The binder covered a largely helical surface of a bacterial acyl carrier protein. On one side lay a helical face that mixed hydrophobic and polar side chains. Beside it, a loop led into a short helix carrying both positive and negative charges.

Target sequence: MTRPVVTREDIFAVVKKNIATVIEGAEGLEVTETASMKDFGADSLEMVEVVSRSMKELRIKIPRTELSTVSNLKELVDIFEHFAAAA

The binder was an antibody Fv, numbered here sequentially along each chain rather than by an antibody convention.

Starting sequences: VH: QVQLQQSGAELVRPGTSVKMSCKAAGYDFTSYLMGWIKQRPGHGLEWIGDISPKYGRANYNEKFKVKATLTADTSSVTAYMQLSSLTSEDSAIYYCTRIDDDGLSYWGQGTLVTVSA VL: DIVMTQSPSSLAMSVGQKVTLSCKSSQSLIFSYDGKSYLAWYQQKPGQSPKMLVYFATNRFSGVPDRFIGSGSGTDFTLTISSVQAEDLADYFCQQFLLFKLTFGAGTKLELK

In silico complex, binder last:
């Protein structure tokens, strides 16, 4: 019997935390699924770091080929959710 | 056996558009991104963008975002790039390349575009 | 953006000599999730499209001869050709694929004496 998988809410919480930690000036801002990390002023390296930390913390490996066309947090969380279920 | 076959050379006038193709074979087309690279003599290699045939979504270099439109047709196993409002700066060889987690592993033979008045 | 700087811009060598090509990135190419450096090397022979030689800084791509040796990590990378052959006449490009915006070095042109 497998243990409960990481929920979508868990994924979004981790991503929001890493946005606040990694992206300068993003702490305390409202983060919604329709937002993009660029809306918070993230440069390309900050966006990669948010993803990297989130993958590590959630223990979810996502191929970069799945991530390169992601444009907002809904799409990012959807992909994390997909690979969490496939694990 | 991975093969990327690009469409033939194009001679076009300024201000027009051109659409080139990249037909893939020998692998699962939806499992990889298709990237597009511009090469002009003396300007090196520039990444234009890539498209996920799986999701039908493209990612663009900001420099080319207005210039290039990337599409993919999974039924014909073909990726396309359209270049609009052509100028002499668009004269180049354009490559399609398969992008996987290891990098740009396979390249097409290139499509020469010549923009001439 | 990550700027890739290659040196030298051109190099002339005799068959059998050891060649070392340099590539530096403006920022670390280490992806913290897996600890790998996201750096590739490509060879482009005259009149041909580029071909992958090395990925993740040190891994030879399938079919690449053992004389091509990638090394380095983080920001400083080298491609070594341990004994240059006549067919190695080409341009050599490094390229980062850590960011989704891919960038290439300007290349090193290898010429044979």
């Amino acid at each position: 019997m497998t243990r409960p998988v990481v929920t979508r809410e868990d994924i979004f919480a981790v991503v929001k935390k890493n946005i606040a930690t990694v992206i300068e000036g993003a702490e305390g801002l409202e983060v919604t699924e329709t937002a993009s990390m660029k809306d918070f002023g993230a440069d390309s390296l900050e966006m990669v770091e948010v993803v990297s930390r989130s993958m590590k913390e959630l223990r979810i490996k996502i191929p970069r080929t799945e991530l390169s066309t992601v444009s907002n947090l809904k799409e990012l969380v959807d992909i994390f959710e997909h690979f969490a279920a496939a694990a | 056996q991975v093969q990327l076959q690009q469409s033939g050379a194009e001679l076009v006038r300024p201000g027009t558009s051109v659409k080139m193709s990249c037909k893939a074979a020998g692998y699962d087309f939806t499992s990889y991104l298709m990237g597009w690279i511009k090469q002009r003599p003396g300007h090196g290699l520039e990444w234009i963008g890539d498209i996920s045939p799986k999701y039908g979504r493209a990612n663009y270099n900001e420099k080319f975002k207005v210039k290039a439109t990337l599409t993919a047709d999974t039924s014909s196993v073909t990726a396309y790039m359209q270049l609009s409002s052509l100028t002499s700066e668009d004269s180049a060889i354009y490559y399609c390349t398969r992008i996987d987690d290891d990098g740009l592993s396979y390249w097409g033979q290139g499509t020469l575009v010549t923009v001439s008045a | 953006d990550i700027v890739m700087t290659q040196s030298p811009s051109s190099l002339a060598m005799s068959v059998g000599q050891k060649v070392t090509l340099s590539c530096k990135s403006s920022q670390s190419l280490i992806f913290s999730y897996d600890g790998k450096s996201y750096l590739a090397w490509y060879q482009q022979k005259p009149g041909q499209s580029p071909k992958m030689l090395v990925y993740f800084a040190t891994n030879r791509f399938s079919g690449v001869p053992d004389r091509f040796i990638g090394s380095g990590s983080g920001t400083d990378f080298t491609l070594t050709i341990s004994s240059v052959q006549a067919e190695d006449l080409a341009d050599y490009f490094c390229q980062q694929f850590l960011l989704f915006k891919l960038t290439f070095g300007a290349g090193t042109k290898l010429e044979l004496k």

At the start, light-chain CDR-L1 lay along the target from Val48 to Lys61, while CDR-L3 reached from Ser44 and Leu45 across to Arg64, Leu67 and Ser68. The heavy-chain loops covered target Pro63 to Thr69 and extended to Glu75. Each candidate was made from the best design so far, called the parent, and compared with it. All structures and outcomes described here were computed, and none was measured in an experiment.

## Light-chain Leu98

With light-chain Leu98 mutated to Thr in CDR-L3, predicted affinity stayed about level with the parent's. Leucine had packed against target Val48 and hydrogen-bonded to Arg64 through its own backbone. The shorter threonine lost the packing but kept the bond, which needs no particular side chain. Elsewhere, light-chain Ser32 gained a hydrogen bond to target Glu49, and heavy-chain Asp101 lost one to the backbone of target Thr65. Either the leucine's packing mattered little or the changes offset one another. The parent was retained.

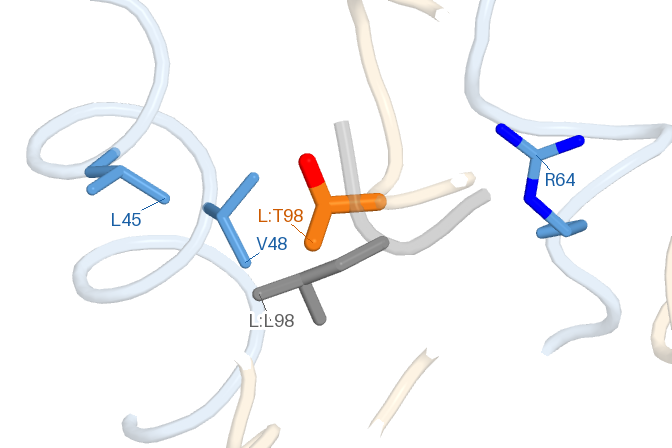
Light-chain Leu98 to Thr near target Leu45, Val48 and Arg64, with the old side chain gray, the new one orange and target residues blue. These views use one predicted model apiece and draw its polar contacts as dashes; the text counts only contacts that most of the models share.

## Light-chain Leu99 and Phe100

Mutating light-chain Leu99 to Ala and Phe100 to Ala was predicted to reduce affinity sharply. In the parent, Leu99 had rested on target Ser44 and Leu45, and Phe100 on Arg64, Leu67 and Ser68. The candidate could not be placed reliably on the target. Cutting both CDR-L3 side chains back to methyl groups probably removed much buried hydrophobic surface, though the loss could not be apportioned between them. Both mutations were dropped.

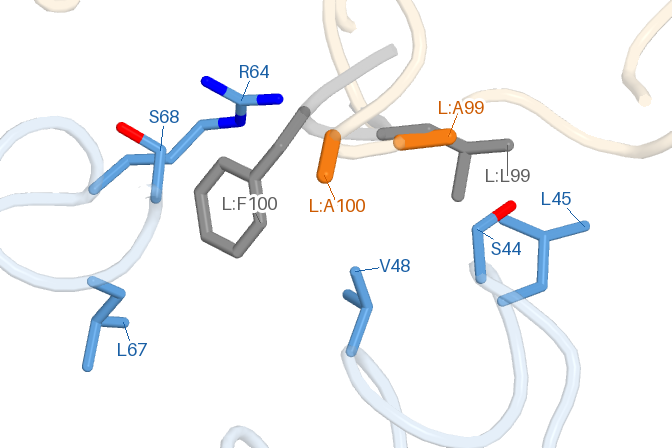
Light-chain Leu99 to Ala and Phe100 to Ala, with target Ser44, Leu45, Val48, Arg64, Leu67 and Ser68.

## Heavy-chain Ser31

Heavy-chain Ser31 to Thr, in CDR-H1, left the binder neither more nor less potent in the prediction. Serine had made no persistent contact, and threonine only grazed target Thr65. Heavy-chain Asp101 again lost its bond to the Thr65 backbone. An extra methyl group at the rim of the interface seemed to matter little, and it was not kept.

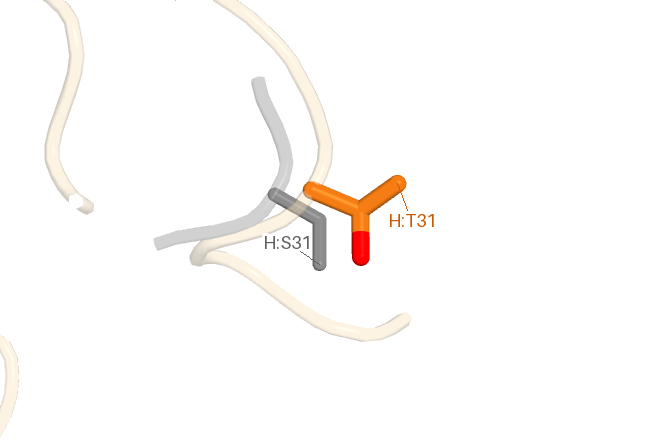
Heavy-chain Ser31 to Thr, with no target residue near enough to be drawn.

## Heavy-chain Ile99

Swapping heavy-chain Ile99 to Met, in CDR-H3, gave a weaker predicted binder. Isoleucine had only brushed target Thr65, yet with methionine no dependable binding position emerged. So faint a contact did not explain the loss. The branched isoleucine may have supported the loop in a way that flexible methionine could not, and it stayed in the parent.

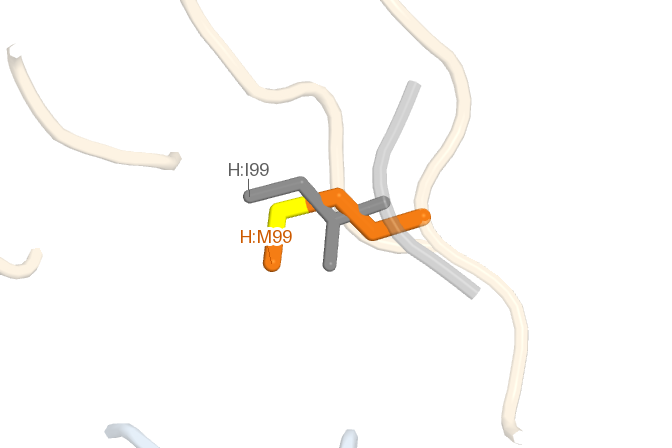
Heavy-chain Ile99 to Met, with no target residue within drawing range.

## Light-chain Leu102

Relative to the parent, light-chain Leu102 to Tyr strengthened the predicted association. This CDR-L3 leucine had been in marginal contact with target Arg64, and the tyrosine made no lasting target contact, so direct interactions did not account for the gain. The position typically lies near where the two antibody chains meet, and a ring there might have steadied neighbouring loops. This candidate became the parent.

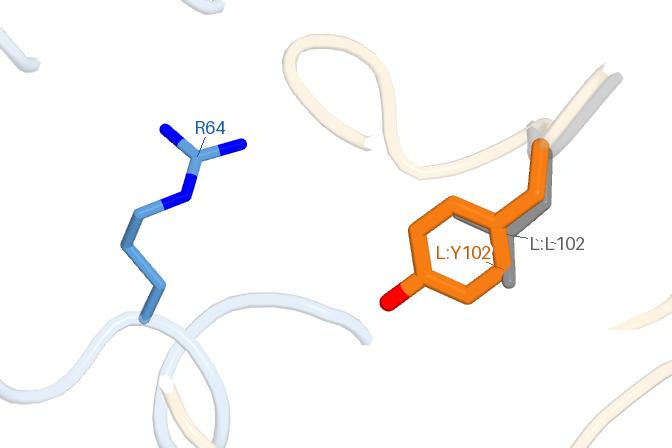
Light-chain Leu102 to Tyr beside target Arg64.

## Heavy-chain Leu33

For heavy-chain Leu33 to Tyr, in CDR-H1, predicted affinity fell steeply. Leucine had packed against target Thr65, whose methyl group suits a compact nonpolar partner. With tyrosine, the modelled complex was too uncertain to yield contacts. The larger, rigid ring and its hydroxyl probably fitted this spot poorly, and the mutation was discarded.

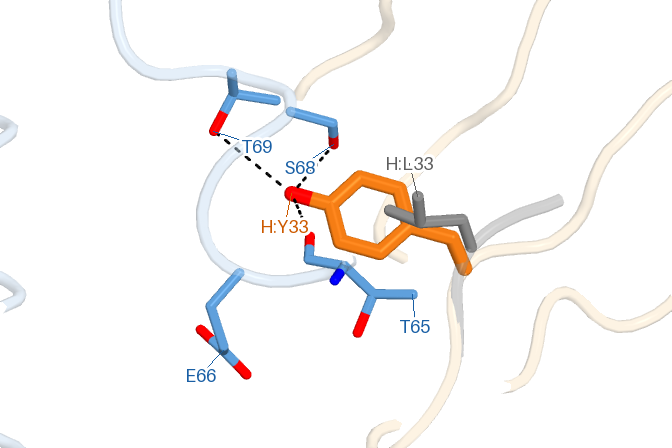
Heavy-chain Leu33 to Tyr among target Thr65, Glu66, Ser68 and Thr69.

## Heavy-chain Leu33 and Arg57

Heavy-chain Leu33 to Gln, together with Arg57 to Tyr in CDR-H2, was a strongly affinity-reducing change in the prediction. The parent had used Leu33 against target Thr65, while Arg57 both packed on and hydrogen-bonded to target Thr69. No trustworthy arrangement was found for the candidate. Glutamine, like tyrosine before it, brought a polar group to a nonpolar contact, but the new ring at position 57 could equally have been responsible. Neither mutation was kept.

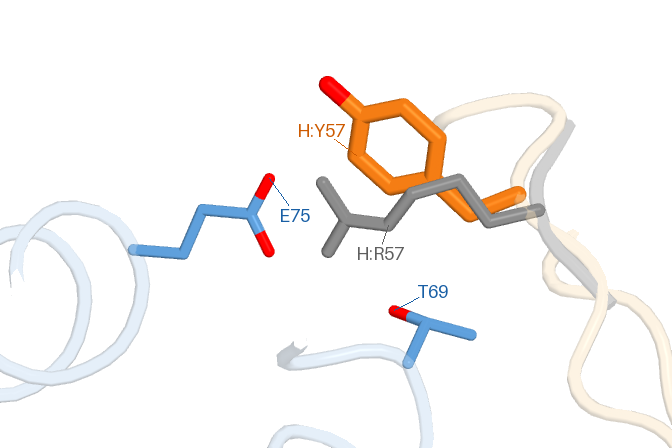
Heavy-chain Arg57 to Tyr near target Thr69 and Glu75.

## Light-chain Leu98 and Leu99

Light-chain Leu98 to Gln and Leu99 to Trp rendered the binder far less potent in the prediction. In this parent, Leu98 contributed its backbone bond to target Arg64, and Leu99 nestled against Ser44, Leu45 and Val48. The candidate's placement was unresolved. Since position 98 had tolerated threonine, crowding by the bulky tryptophan was the likelier cause, although glutamine was never tested alone. The parent stood.

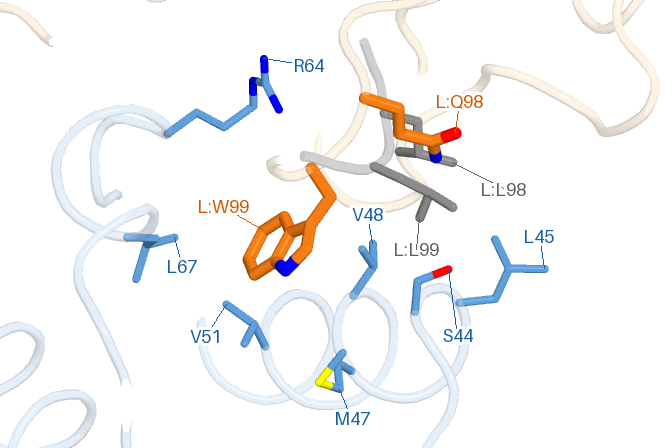
Light-chain Leu98 to Gln and Leu99 to Trp, with target Ser44, Leu45, Met47, Val48, Val51, Arg64 and Leu67.

## Heavy-chain Tyr55 and Arg57

Introducing heavy-chain Tyr55 to Arg and Arg57 to Ser produced a stronger predicted binder. Tyr55 had hydrogen-bonded to target Glu66, whereas the new arginine formed a salt bridge with Glu75. Ser57 gave up the old arginine's packing on target Thr69 but preserved the hydrogen bond.

In effect, a positive charge had moved along CDR-H2. Arg57 had paired with Glu75 in the starting design but not in this parent, so position 55 may have offered a better approach to that carboxylate. The mutations were not tested separately, and both were carried into the new parent.

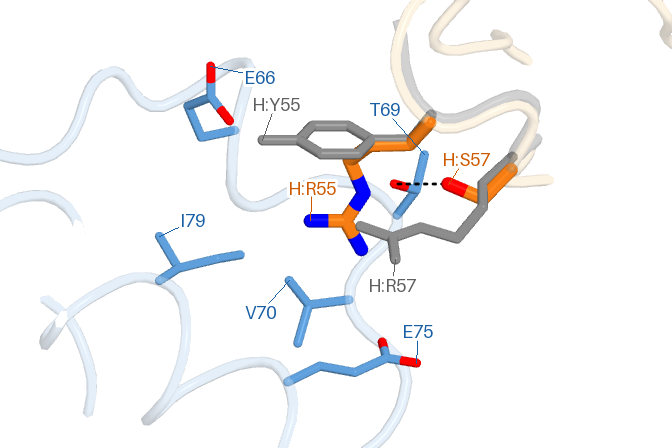
Heavy-chain Tyr55 to Arg and Arg57 to Ser, with target Glu66, Thr69, Val70, Glu75 and Ile79.

## Light-chain Phe31 and Phe100

Light-chain Phe31 to Leu, in CDR-L1, combined with Phe100 to Ser, greatly weakened the predicted association. Phe31 had spanned target Val48, Ser52, Met55 and Arg64, but leucine reached only Ser52. Ser100 kept contact with target Ser68 while losing Arg64 and Leu67.

The heavy-chain contacts changed too: Arg55 switched from target Glu75 to Glu66, Lys54 lost its salt bridge to Glu66, and Asp50 lost a hydrogen bond to Ser68. An aromatic face can lie along an arginine side chain, and removing both rings around Arg64 may have unsettled the wider interface. The candidate was set aside.

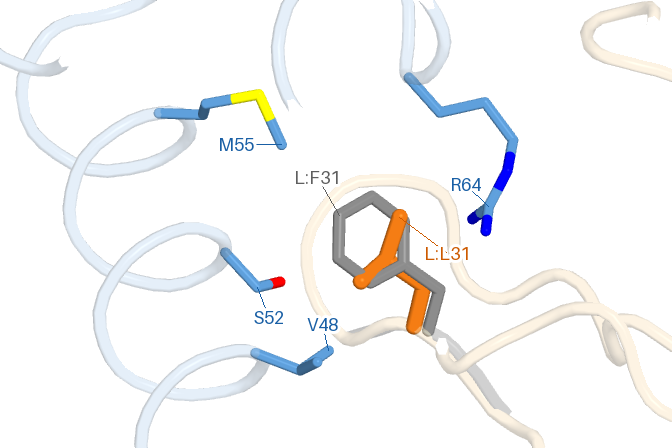
Light-chain Phe31 to Leu with target Val48, Ser52, Met55 and Arg64.

## Heavy-chain Arg55 and Asn59

With heavy-chain Arg55 to Trp and Asn59 to Thr, predicted affinity dropped far below the parent's. Arg55 had paired with target Glu75, and Asn59 had lain against Ser68 and Thr69. The candidate gave no reliable complex. Uncharged tryptophan could not have replaced the salt bridge, and branched threonine may have fitted less well than asparagine, but their effects could not be separated. Both were abandoned.

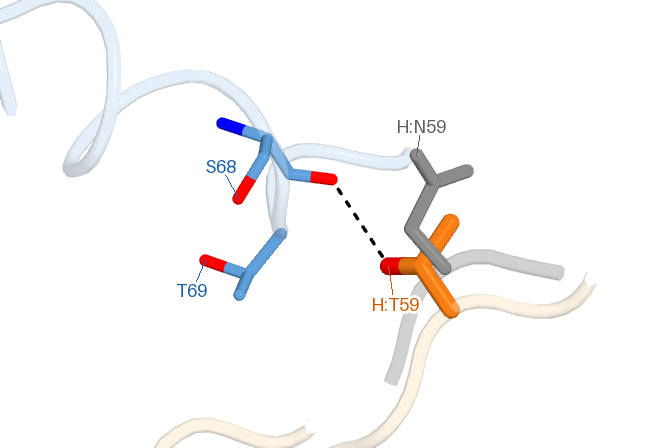
Heavy-chain Asn59 to Thr beside target Ser68 and Thr69.

## Heavy-chain Asp101 and light-chain Phe100

Heavy-chain Asp101 to Pro with light-chain Phe100 to Ile was predicted to cost a great deal of affinity. Asp101, in CDR-H3, had packed on target Pro63 and hydrogen-bonded to the backbone of Arg64 and Thr65. A carboxylate suits the exposed backbone NH groups at the start of a helix, and proline offers no substitute. Isoleucine, although hydrophobic, lacked the flat ring that had covered target Arg64, Leu67 and Ser68. The binding geometry was left uncertain, and either mutation could have been the cause. The parent was unchanged.

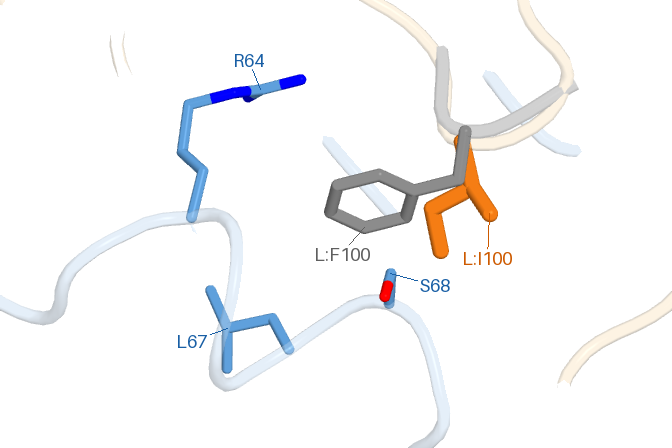
Light-chain Phe100 to Ile, with the candidate laid onto the earlier design's pose beside target Arg64, Leu67 and Ser68.

## Light-chain Phe100

Light-chain Phe100 to Pro, on its own, made the binder much less potent in the prediction. No credible placement replaced the ring's packing on target Arg64, Leu67 and Ser68. This candidate isolated the position, though proline could have distorted CDR-L3 as well as removing the ring. Lost aromatic packing was an explanation that also fitted the alanine, serine and isoleucine candidates. Phe100 was retained.

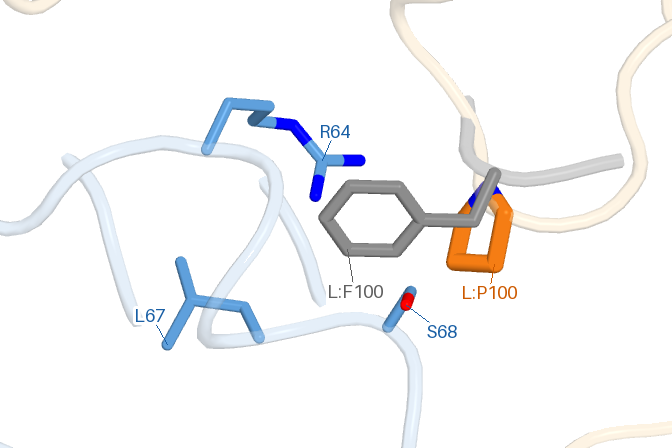
Light-chain Phe100 to Pro against target Arg64, Leu67 and Ser68.

## Heavy-chain Asp101 and light-chain Tyr38

Swapping heavy-chain Asp101 to Pro and light-chain Tyr38 to Phe left a far weaker predicted binder. In CDR-L1, Phe38 still packed on target Arg64 as the tyrosine had. Pro101, however, merely skimmed Thr65, without the aspartate's backbone bonds or its packing on Pro63. Heavy-chain Leu33, Asp50 and Lys54 also lost their respective contacts with target Thr65, Ser68 and Glu66, while light-chain Ser32 gained a bond to Glu49. This pattern pointed toward the proline, without excluding a role for the missing tyrosine hydroxyl. Neither mutation went forward.

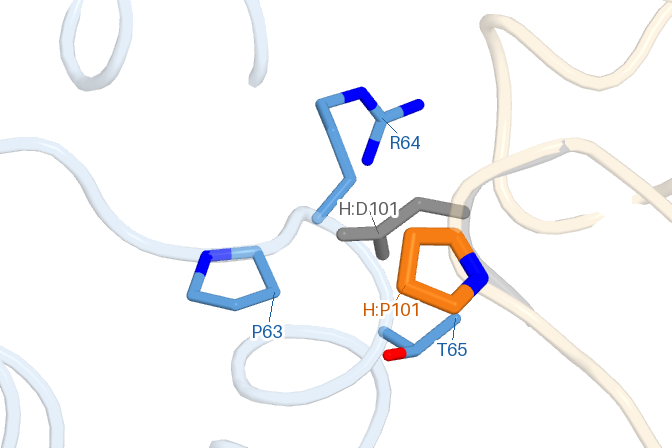
Heavy-chain Asp101 to Pro with target Pro63, Arg64 and Thr65.

## Heavy-chain Ser105 and light-chain Leu99

Heavy-chain Ser105 to Asp, paired with light-chain Leu99 to Ile, strengthened the predicted association relative to the parent. Position 105, in CDR-H3, made no stable target contact before or after. Ile99 still packed on target Ser44 and Leu45 but no longer on Val48, and light-chain Ser32 gained a hydrogen bond to Glu49. These small shifts did not clearly explain the gain, and neither mutation could be credited alone. Both were kept.

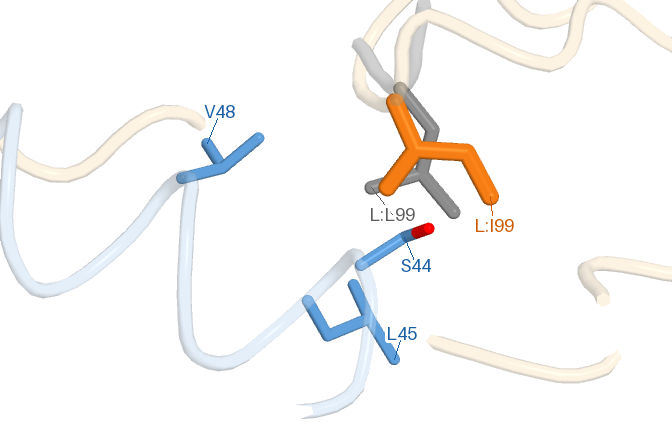
Light-chain Leu99 to Ile with target Ser44, Leu45 and Val48.

## The resulting design

That last candidate was the best overall, predicted to bind far better than the start and with a confidently modelled interface. It carried heavy-chain Tyr55 to Arg, Arg57 to Ser and Ser105 to Asp, plus light-chain Leu99 to Ile and Leu102 to Tyr.

Final sequences: VH: QVQLQQSGAELVRPGTSVKMSCKAAGYDFTSYLMGWIKQRPGHGLEWIGDISPKRGSANYNEKFKVKATLTADTSSVTAYMQLSSLTSEDSAIYYCTRIDDDGLDYWGQGTLVTVSA VL: DIVMTQSPSSLAMSVGQKVTLSCKSSQSLIFSYDGKSYLAWYQQKPGQSPKMLVYFATNRFSGVPDRFIGSGSGTDFTLTISSVQAEDLADYFCQQFLIFKYTFGAGTKLELK

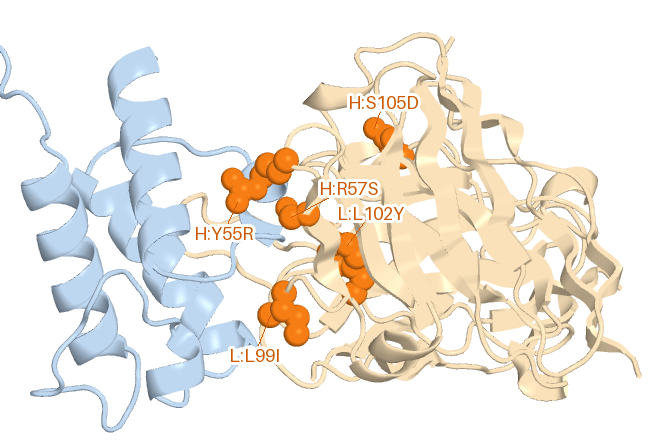
The whole final complex, with the target pale blue, the binder pale orange and side chains that differ from the start as orange spheres.

## What the target asked of a binder

The predictions favored a binder centred on target Arg64, with aromatic rings at light-chain positions 31, 38 and 100 around it and the CDR-L3 backbone hydrogen-bonded to it. Beside these, they favored heavy-chain Asp101 against the backbone of target Arg64 and Thr65, and a compact nonpolar heavy-chain Leu33 on Thr65. Target Ser44 and Leu45 suited a medium-sized aliphatic side chain at light-chain position 99.

At the acidic edge, the favored arrangement put heavy-chain Lys54 and Arg55 opposite target Glu66 and Glu75, with a small hydrogen-bonding Ser57 and the original Asn59 at Thr69. Away from firm contacts, the predictions also preferred light-chain Tyr102, and heavy-chain Ile99 over methionine.

They disfavored candidates that replaced light-chain Phe100, put proline at heavy-chain position 101, made heavy-chain position 33 bulky or polar, or placed alanine or tryptophan at light-chain position 99. Much of that evidence came from paired mutations, so it spoke more firmly about the combinations than about any one residue.